Reshaping a minibinder against a YqgF/RNase H-like protein

The target is a YqgF/RNase H-like domain-containing protein from Bacteria candidate phyla.

Target sequence: MTVVLGIDWGSRMLGLAKVSLKENVIFPIGYLQNDGDLYFTLAGIIAQEKISQIVVGLPNKELAIQEKIQAFVKKLQMFVEIPVEYVGEDYTSVEAGAMLSEIQKDGTAYKKTLAKDTVAAMKILERWMMAN

Starting binder sequence: MKVKVKLDGDKLDVYVESLDLSFSVDLKDYLEKPVELADFVIKANGEEIKVKILQVNPDEIKVIFKMKKSGDENLFVVVKINKKTREVKYKAVN

In silico complex, binder last:
Amino acid sequence: MTVVLGIDWGSRMLGLAKVSLKENVIFPIGYLQNDGDLYFTLAGIIAQEKISQIVVGLPNKELAIQEKIQAFVKKLQMFVEIPVEYVGEDYTSVEAGAMLSEIQKDGTAYKKTLAKDTVAAMKILERWMMAN
Amino acid sequence: MKVKVKLDGDKLDVYVESLDLSFSVDLKDYLEKPVELADFVIKANGEEIKVKILQVNPDEIKVIFKMKKSGDENLFVVVKINKKTREVKYKAVN
Repeated sequence: MTVVLGIDWGSRMLGLAKVSLKENVIFPIGYLQNDGDLYFTLAGIIAQEKISQIVVGLPNKELAIQEKIQAFVKKLQMFVEIPVEYVGEDYTSVEAGAMLSEIQKDGTAYKKTLAKDTVAAMKILERWMMAN
Repeated sequence: MKVKVKLDGDKLDVYVESLDLSFSVDLKDYLEKPVELADFVIKANGEEIKVKILQVNPDEIKVIFKMKKSGDENLFVVVKINKKTREVKYKAVN
């Protein structure tokens, strides 16, 4: 019913995950290059996944990065007209690192790298869900 | 940055003033039926224009155009069309 997109913004890459609030199950989507096709590609993903709300990680201490993330959101909203919320990211980074340590015992290196970016987005959604 | 967009029948005509660039897309199939996702390229004046067509809700589609502005900079034109009223809203995004 309501599907929420979690975004871990980076200057090179964005991590993407989703959660259906009906099922409360977080799914990885993957990652995107932060390049000239970003908004074009992201608008397609948002439509295909029927995203109705977006949550973006926002680091509490790094003002220059905060400004870039806010500029990203402002520009994204020129392409899609859905609400965006922010979640503090400092705790998400620590939690993502711990998760990757456990996965490394069971998985391959290149899949773990992809999971790292996506895991950060999944943790953003987990934090947002706990606060709501 | 100024654009002119017109829906003439089922044909969407776009003029990008700053680039002196004109192009058109036939929207007949997308105005008559639900859109899953359409993603394709057209050419105008030797330039590639990427096109994405999306269903916003049962009555609205969105058409997004991506083209080069200069160097590594891109220009986007975002068009929203009501399928019943044929009302067109549009904007340019840098």

Every structure and binding outcome here comes from computation rather than experiment.

The first candidate puts serine in place of the binder's Leu37 and leucine in place of its Lys52. Leu37 rests against target Gln48, and Lys52 lies across target Phe40 and Gly44. After these swaps, the binder is predicted to bind more loosely, so the starting design remains the baseline. Ser37 only grazes target Ala47, while Leu52 keeps the lysine's partners and adds target Ala43. Lost packing at 37 or lost charge at 52 could be responsible.

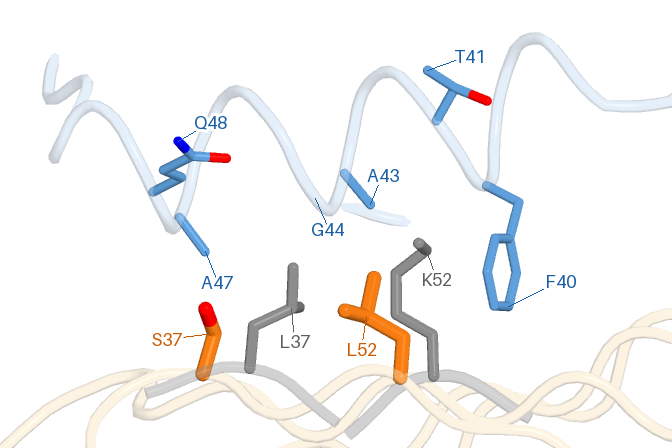
Leucine at 52 and serine at 37 near target Phe40, Gly44 and Gln48, with old side chains gray, new ones orange and target residues blue. Each close-up shows one of several predicted models, with close polar atoms joined by dashes; the discussion ignores those that don't recur across predictions.

Next come valine in place of Leu54, which touches target Ala43 and Ala47, and isoleucine in place of Val93, which touches target Lys75, Met78 and Phe79. The prediction is essentially no change, and the baseline stays. Val54 loses target Ala43, Ile93 loses target Lys75, and binder Leu37 slips off target Gln48. Either these contacts matter little or the swaps offset each other.

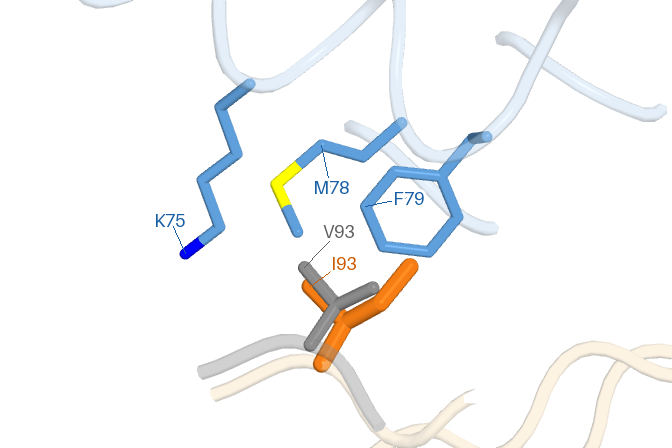
Isoleucine in place of Val93, beside target Lys75, Met78 and Phe79.

The third candidate has valine in place of Leu37, tyrosine in place of the binder's Lys50 and methionine in place of Lys52. Binder Lys50 forms a salt bridge with target Asp37, both lysines lean on target Phe40, and Leu37 meets target Gln48. Predicted affinity is far lower than the baseline's. All three new residues pack against the target, and binder Glu36 gains a salt bridge to the target's own Lys50, but the bridge to Asp37 is gone. Packing may be a poor substitute for that charge pair.

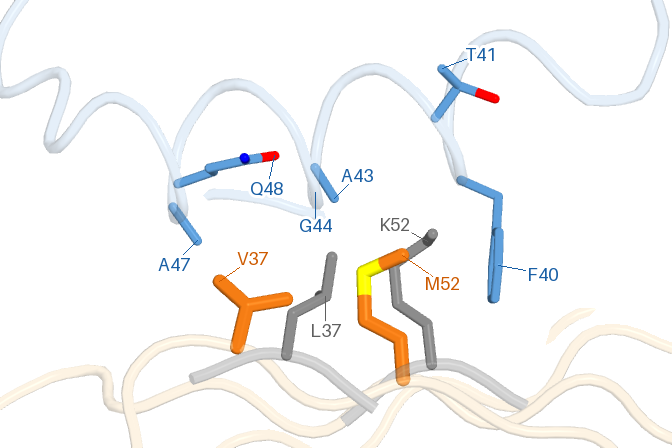
Methionine at 52 and valine at 37, near target Phe40, Gly44, Ala47 and Gln48.

Another candidate puts arginine in place of Lys52, over target Phe40 and Gly44, and phenylalanine in place of Ile64, which touches target Phe40 and Phe79. In modelled binding, this is a large step backward. Arg52 hydrogen-bonds to the backbone of target Phe40 but leaves Gly44, Phe64 adds target Ala43, and binder Leu37 loses target Gln48. Two bulkier side chains may crowd the space around Phe40.

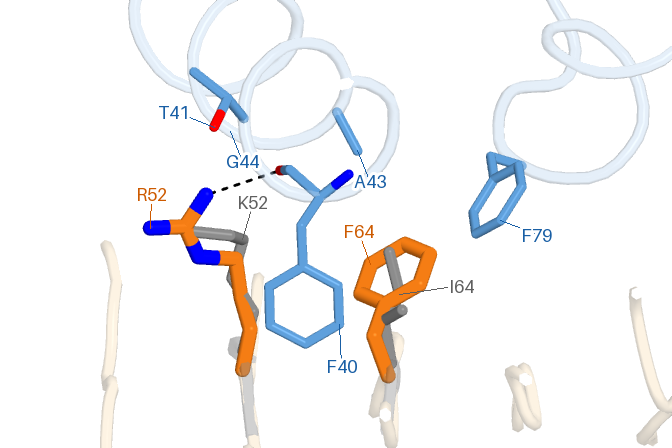
Phenylalanine at 64 and arginine at 52, with target Phe40, Ala43 and Phe79.

The fifth candidate has isoleucine in place of both Leu54, which faces target Ala43 and Ala47, and Val93, which faces target Lys75, Met78 and Phe79. This makes for a better predicted binder and becomes the baseline. Ile54 holds both alanines, and Ile93 sits against target Met78 and Phe79. Only position 54 separates this from the second candidate, so isoleucine is favored over valine there, probably because its extra carbon helps reach Ala43.

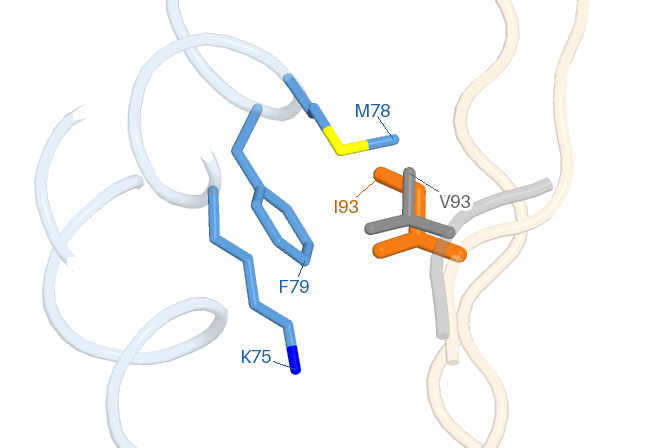
Isoleucine in place of Val93, with target Lys75, Met78 and Phe79.

On this baseline, asparagine goes in place of Lys52, which covers target Phe40 and Gly44, and leucine in place of Phe76, which meets target Phe79. After the swaps, the binder is expected to bind far more loosely. No reliable bound arrangement emerges, so new contacts cannot be read. Smaller side chains may leave the target's two aromatic rings poorly covered.

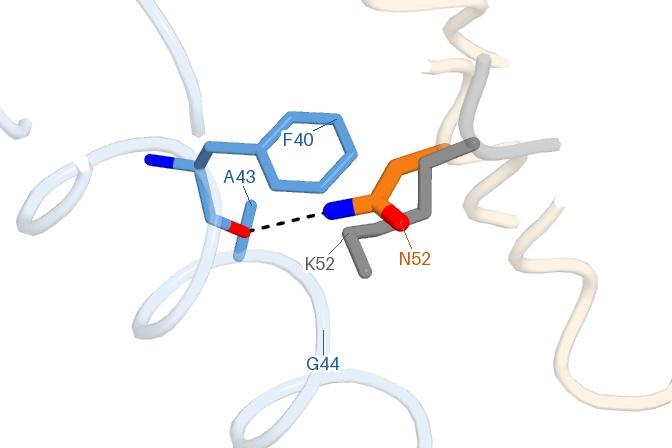
Asparagine in place of Lys52, near target Phe40, Ala43 and Gly44.

The seventh candidate carries serine in place of Glu36, aspartate in place of Ala38 and leucine in place of Lys62. In the baseline, Glu36 pairs with target Lys50, Ala38 has no lasting contact, and Lys62 bonds to the target's Phe79 backbone and Glu81 side chain. The computed result is a large regression. Ser36 merely brushes target Ala47, Leu62 brushes target Phe79, and Asp38 finds no partner, though binder Leu37 gains target Gly44. The lost polar links are a plausible cause.

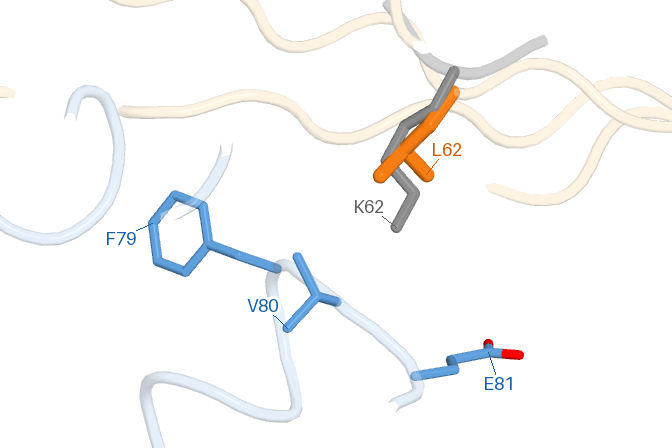
Leucine in place of Lys62, beside target Phe79, Val80 and Glu81.

Next are lysine in place of Glu36, methionine in place of Lys62 and phenylalanine in place of Lys80. The old glutamate pairs with target Lys50, and both old lysines with target Glu81. Predicted affinity falls far below the baseline's. Lys36 has no stable contact, Met62 and Phe80 only skim the target, and binder Asn74 and Lys91 lose contacts too, although binder Lys66 gains a hydrogen bond to target Gly36. Hydrophobic side chains cannot balance the charge on Glu81, which likely contributes.

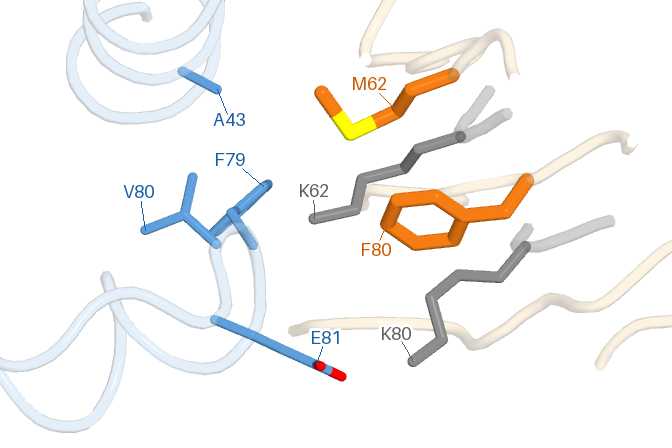
Methionine at 62 and phenylalanine at 80, near target Ala43, Phe79 and Glu81.

The ninth candidate puts leucine in place of Ile54, glutamine in place of Lys66 and tyrosine in place of Phe76. Ile54 covers target Ala43 and Ala47, Lys66 bridges to target Asp37 and touches Phe40, and Phe76 meets target Phe79. In predicted binding, this is neither a gain nor a loss, and the baseline stands. Leu54 gives up Ala43, Gln66 hydrogen-bonds to Asp37, and Tyr76 adds a hydrogen bond to the backbone of target Gly36. The new bonds may just compensate for what is lost.

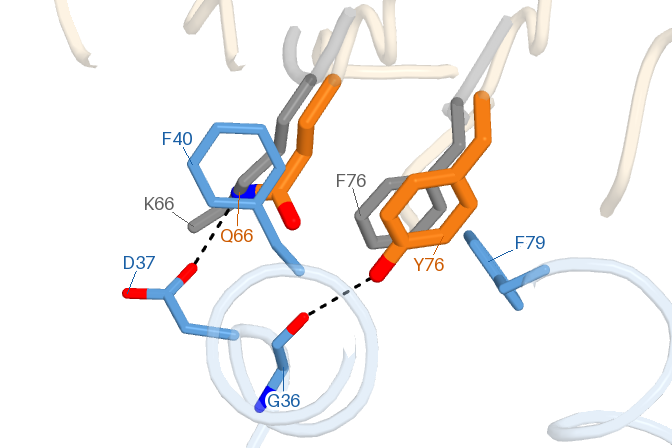
Glutamine at 66 and tyrosine at 76, with target Gly36, Asp37, Phe40 and Phe79.

Then come asparagine in place of Leu37, now in light contact with target Gly44 and Gln48, and phenylalanine in place of Ile61, which has no steady target partner. These make for a worse binder in the model. Asn37 grazes target Ala47 and Gln48, and Phe61 stays off the interface. The contacts change too little to explain the loss.

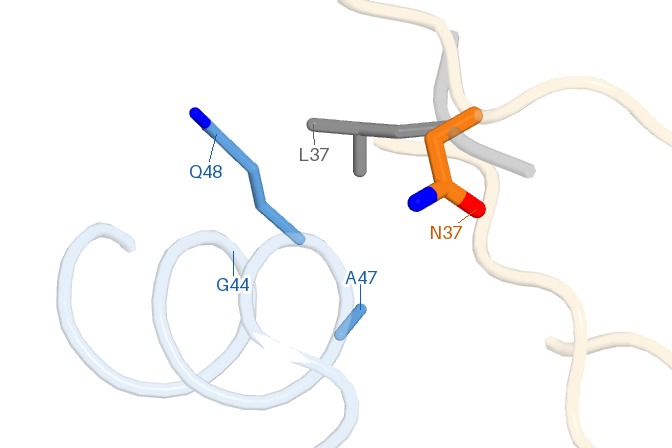
Asparagine in place of Leu37, near target Gly44, Ala47 and Gln48.

The eleventh candidate has proline in place of Asp29, asparagine in place of Glu36 and leucine in place of Lys66. Asp29 lies off the interface, while Glu36 and Lys66 form salt bridges with target Lys50 and Asp37, respectively. After these swaps, the binder is predicted to bind tighter, and all three enter the baseline. Both bridges vanish, and neither Pro29 nor Asn36 engages the target. Leu66 still lies against target Asp37 and Phe40, while binder Asn74 and Phe76 gain packing with target Gly36 and Tyr39. A snugger fit may outweigh the bridges, though no swap can be credited alone.

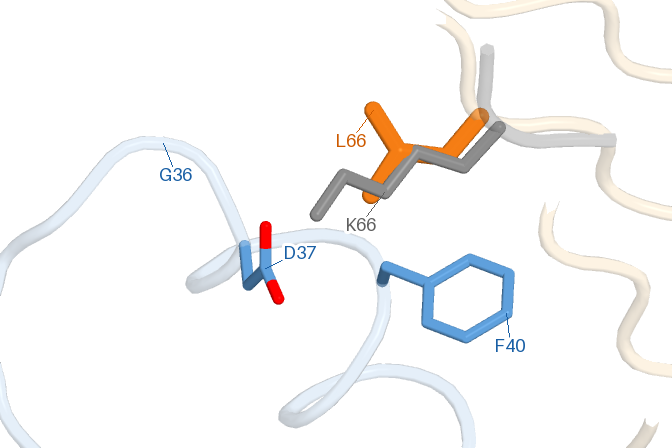
Leucine in place of Lys66, beside target Gly36, Asp37 and Phe40.

The next candidate puts leucine in place of Lys52, still over target Phe40 and Gly44, and glutamine in place of Asn94, whose backbone hydrogen-bonds to target Lys75. The prediction is a large regression from the baseline, with no dependable placement on the target. Suspicion falls on position 52, since each candidate replacing that lysine has lost ground, though always alongside other swaps.

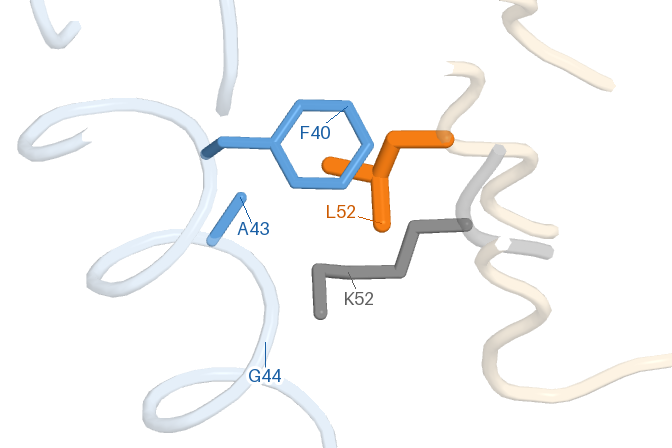
Leucine in place of Lys52, near target Phe40, Ala43 and Gly44.

The thirteenth candidate brings threonine in place of Lys11, glutamate in place of Asp39 and asparagine in place of Ser70. Of these binder residues, only Asp39 reaches the target, glancing off its Phe40. Computed affinity is far lower than the baseline's. The model cannot place the binder with confidence, and the sparse original contacts do not explain why.

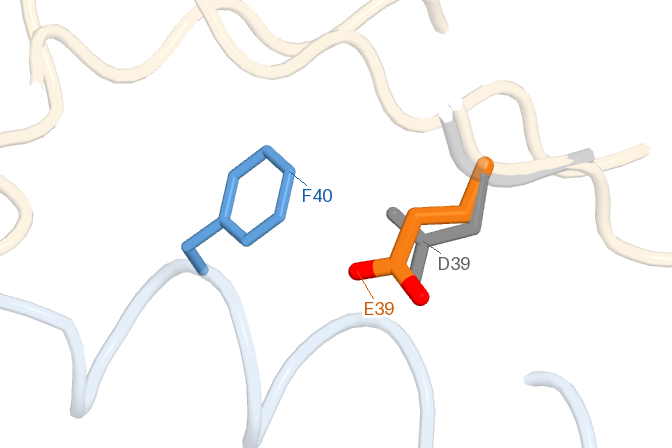
Glutamate in place of Asp39 near target Phe40, with the candidate overlaid on the baseline's pose.

Threonine in place of Lys11 appears again, now with aspartate in place of Asn45. Neither old residue has a steady target contact. In predicted binding, this is a step backward. The new residues also stay clear of the target, but binder Phe76 loses touch with target Tyr39. Both swaps make the binder more negative, so an indirect effect of charge or shape is possible.

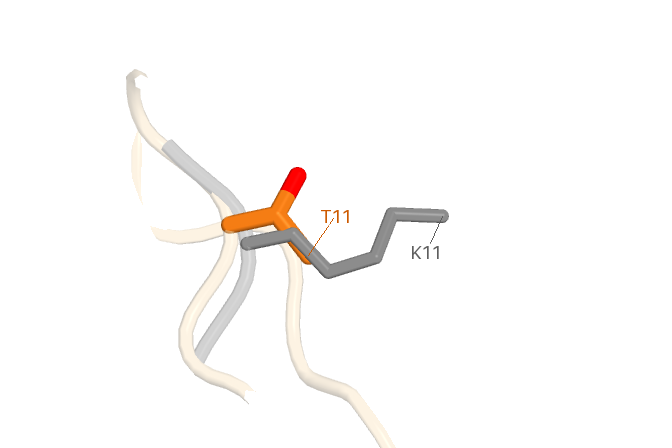
Threonine in place of Lys11, with no target residue near enough to draw.

Another candidate has isoleucine in place of Lys62, arginine in place of Ile64 and tyrosine in place of Lys80. The lysines both pair with target Glu81, and Ile64 nestles against target Phe40 and Phe79. This makes for a far worse predicted binder, without a trustworthy bound structure. Removing Glu81's partners while pushing a charge into an aromatic patch is a likely explanation.

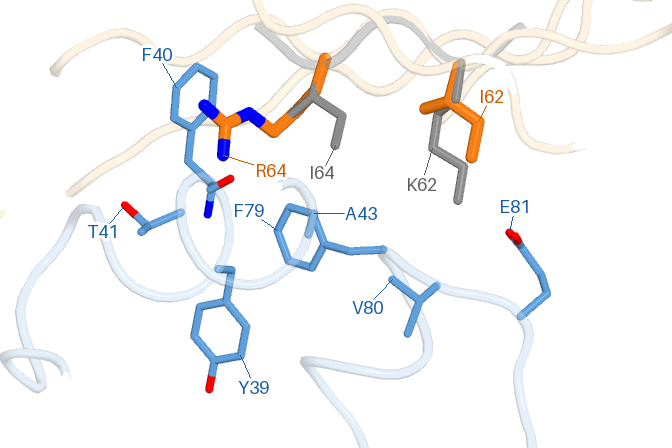
Arginine at 64 and isoleucine at 62, overlaid on the baseline's pose near target Phe40, Phe79 and Glu81.

The sixteenth candidate puts alanine in place of Val25, valine in place of Leu37 and glutamine in place of Asn94. Val25 is off the interface, Leu37 brushes target Gly44 and Gln48, and the Asn94 backbone bonds to target Lys75. After these swaps, the binder is expected to bind tighter, and all three are kept. Val37 settles against target Ala47 and Gln48, Gln94 retains the backbone bond, and Ala25 makes no steady contact, while binder Phe76 loses a contact with target Phe40. Valine suits a strand and may fit better here, although it did not rescue the third candidate and is never tested alone.

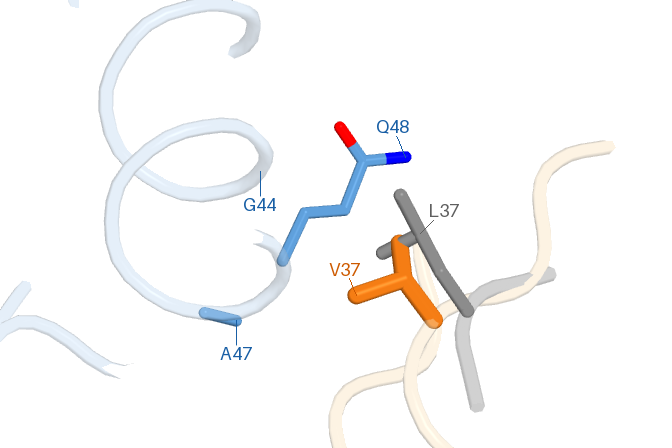
Valine in place of Leu37, beside target Gly44, Ala47 and Gln48.

This candidate is the best overall, with a confidently modelled interface and far better predicted binding than the start.

Final binder sequence: MKVKVKLDGDKLDVYVESLDLSFSADLKPYLEKPVNVADFVIKANGEEIKVKIIQVNPDEIKVIFLMKKSGDENLFVVVKINKKTREVKYKAIQ

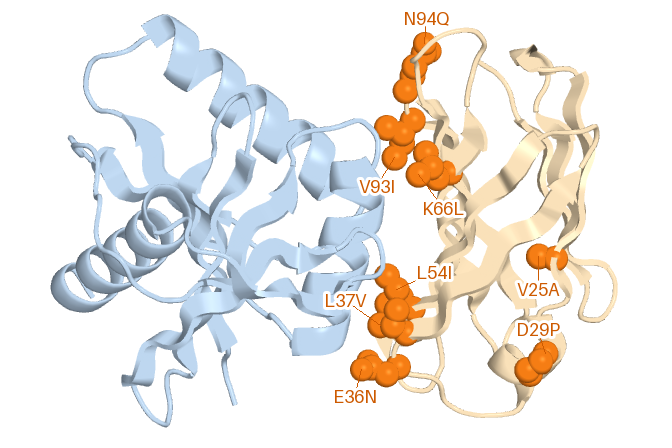
The final complex, with the target pale blue, the binder pale orange and side chains that differ from the start as orange spheres.

Against this target, the predictions favor binder strands that lay hydrophobic side chains across the target's helices. Binder Ile64, Leu66, Phe76, Val78 and Ile93 cover the patch formed by target Phe40, Met78 and Phe79. Beside them, the branched Ile54 and Val37 fit against target Ala43, Ala47 and Gln48. Isoleucine over valine at 54 is the cleanest comparison, while the other preferences are inferred from combined swaps.

Around that core, the predictions favor keeping the binder's lysines: Lys50 for target Asp37, Lys62 and Lys80 for target Glu81, and Lys52 stretched over target Phe40 and Gly44. Binder Asn74, Lys91 and the backbone of Gln94 add hydrogen bonds to target Gly36, Met78 and Lys75, respectively. The salt bridges from binder positions 36 and 66 appear dispensable. The predictions weigh against small polar residues at 37, bulky or charged ones at 64, and trading away the lysines at 50, 52, 62 and 80, even where the replacement offers more hydrophobic surface.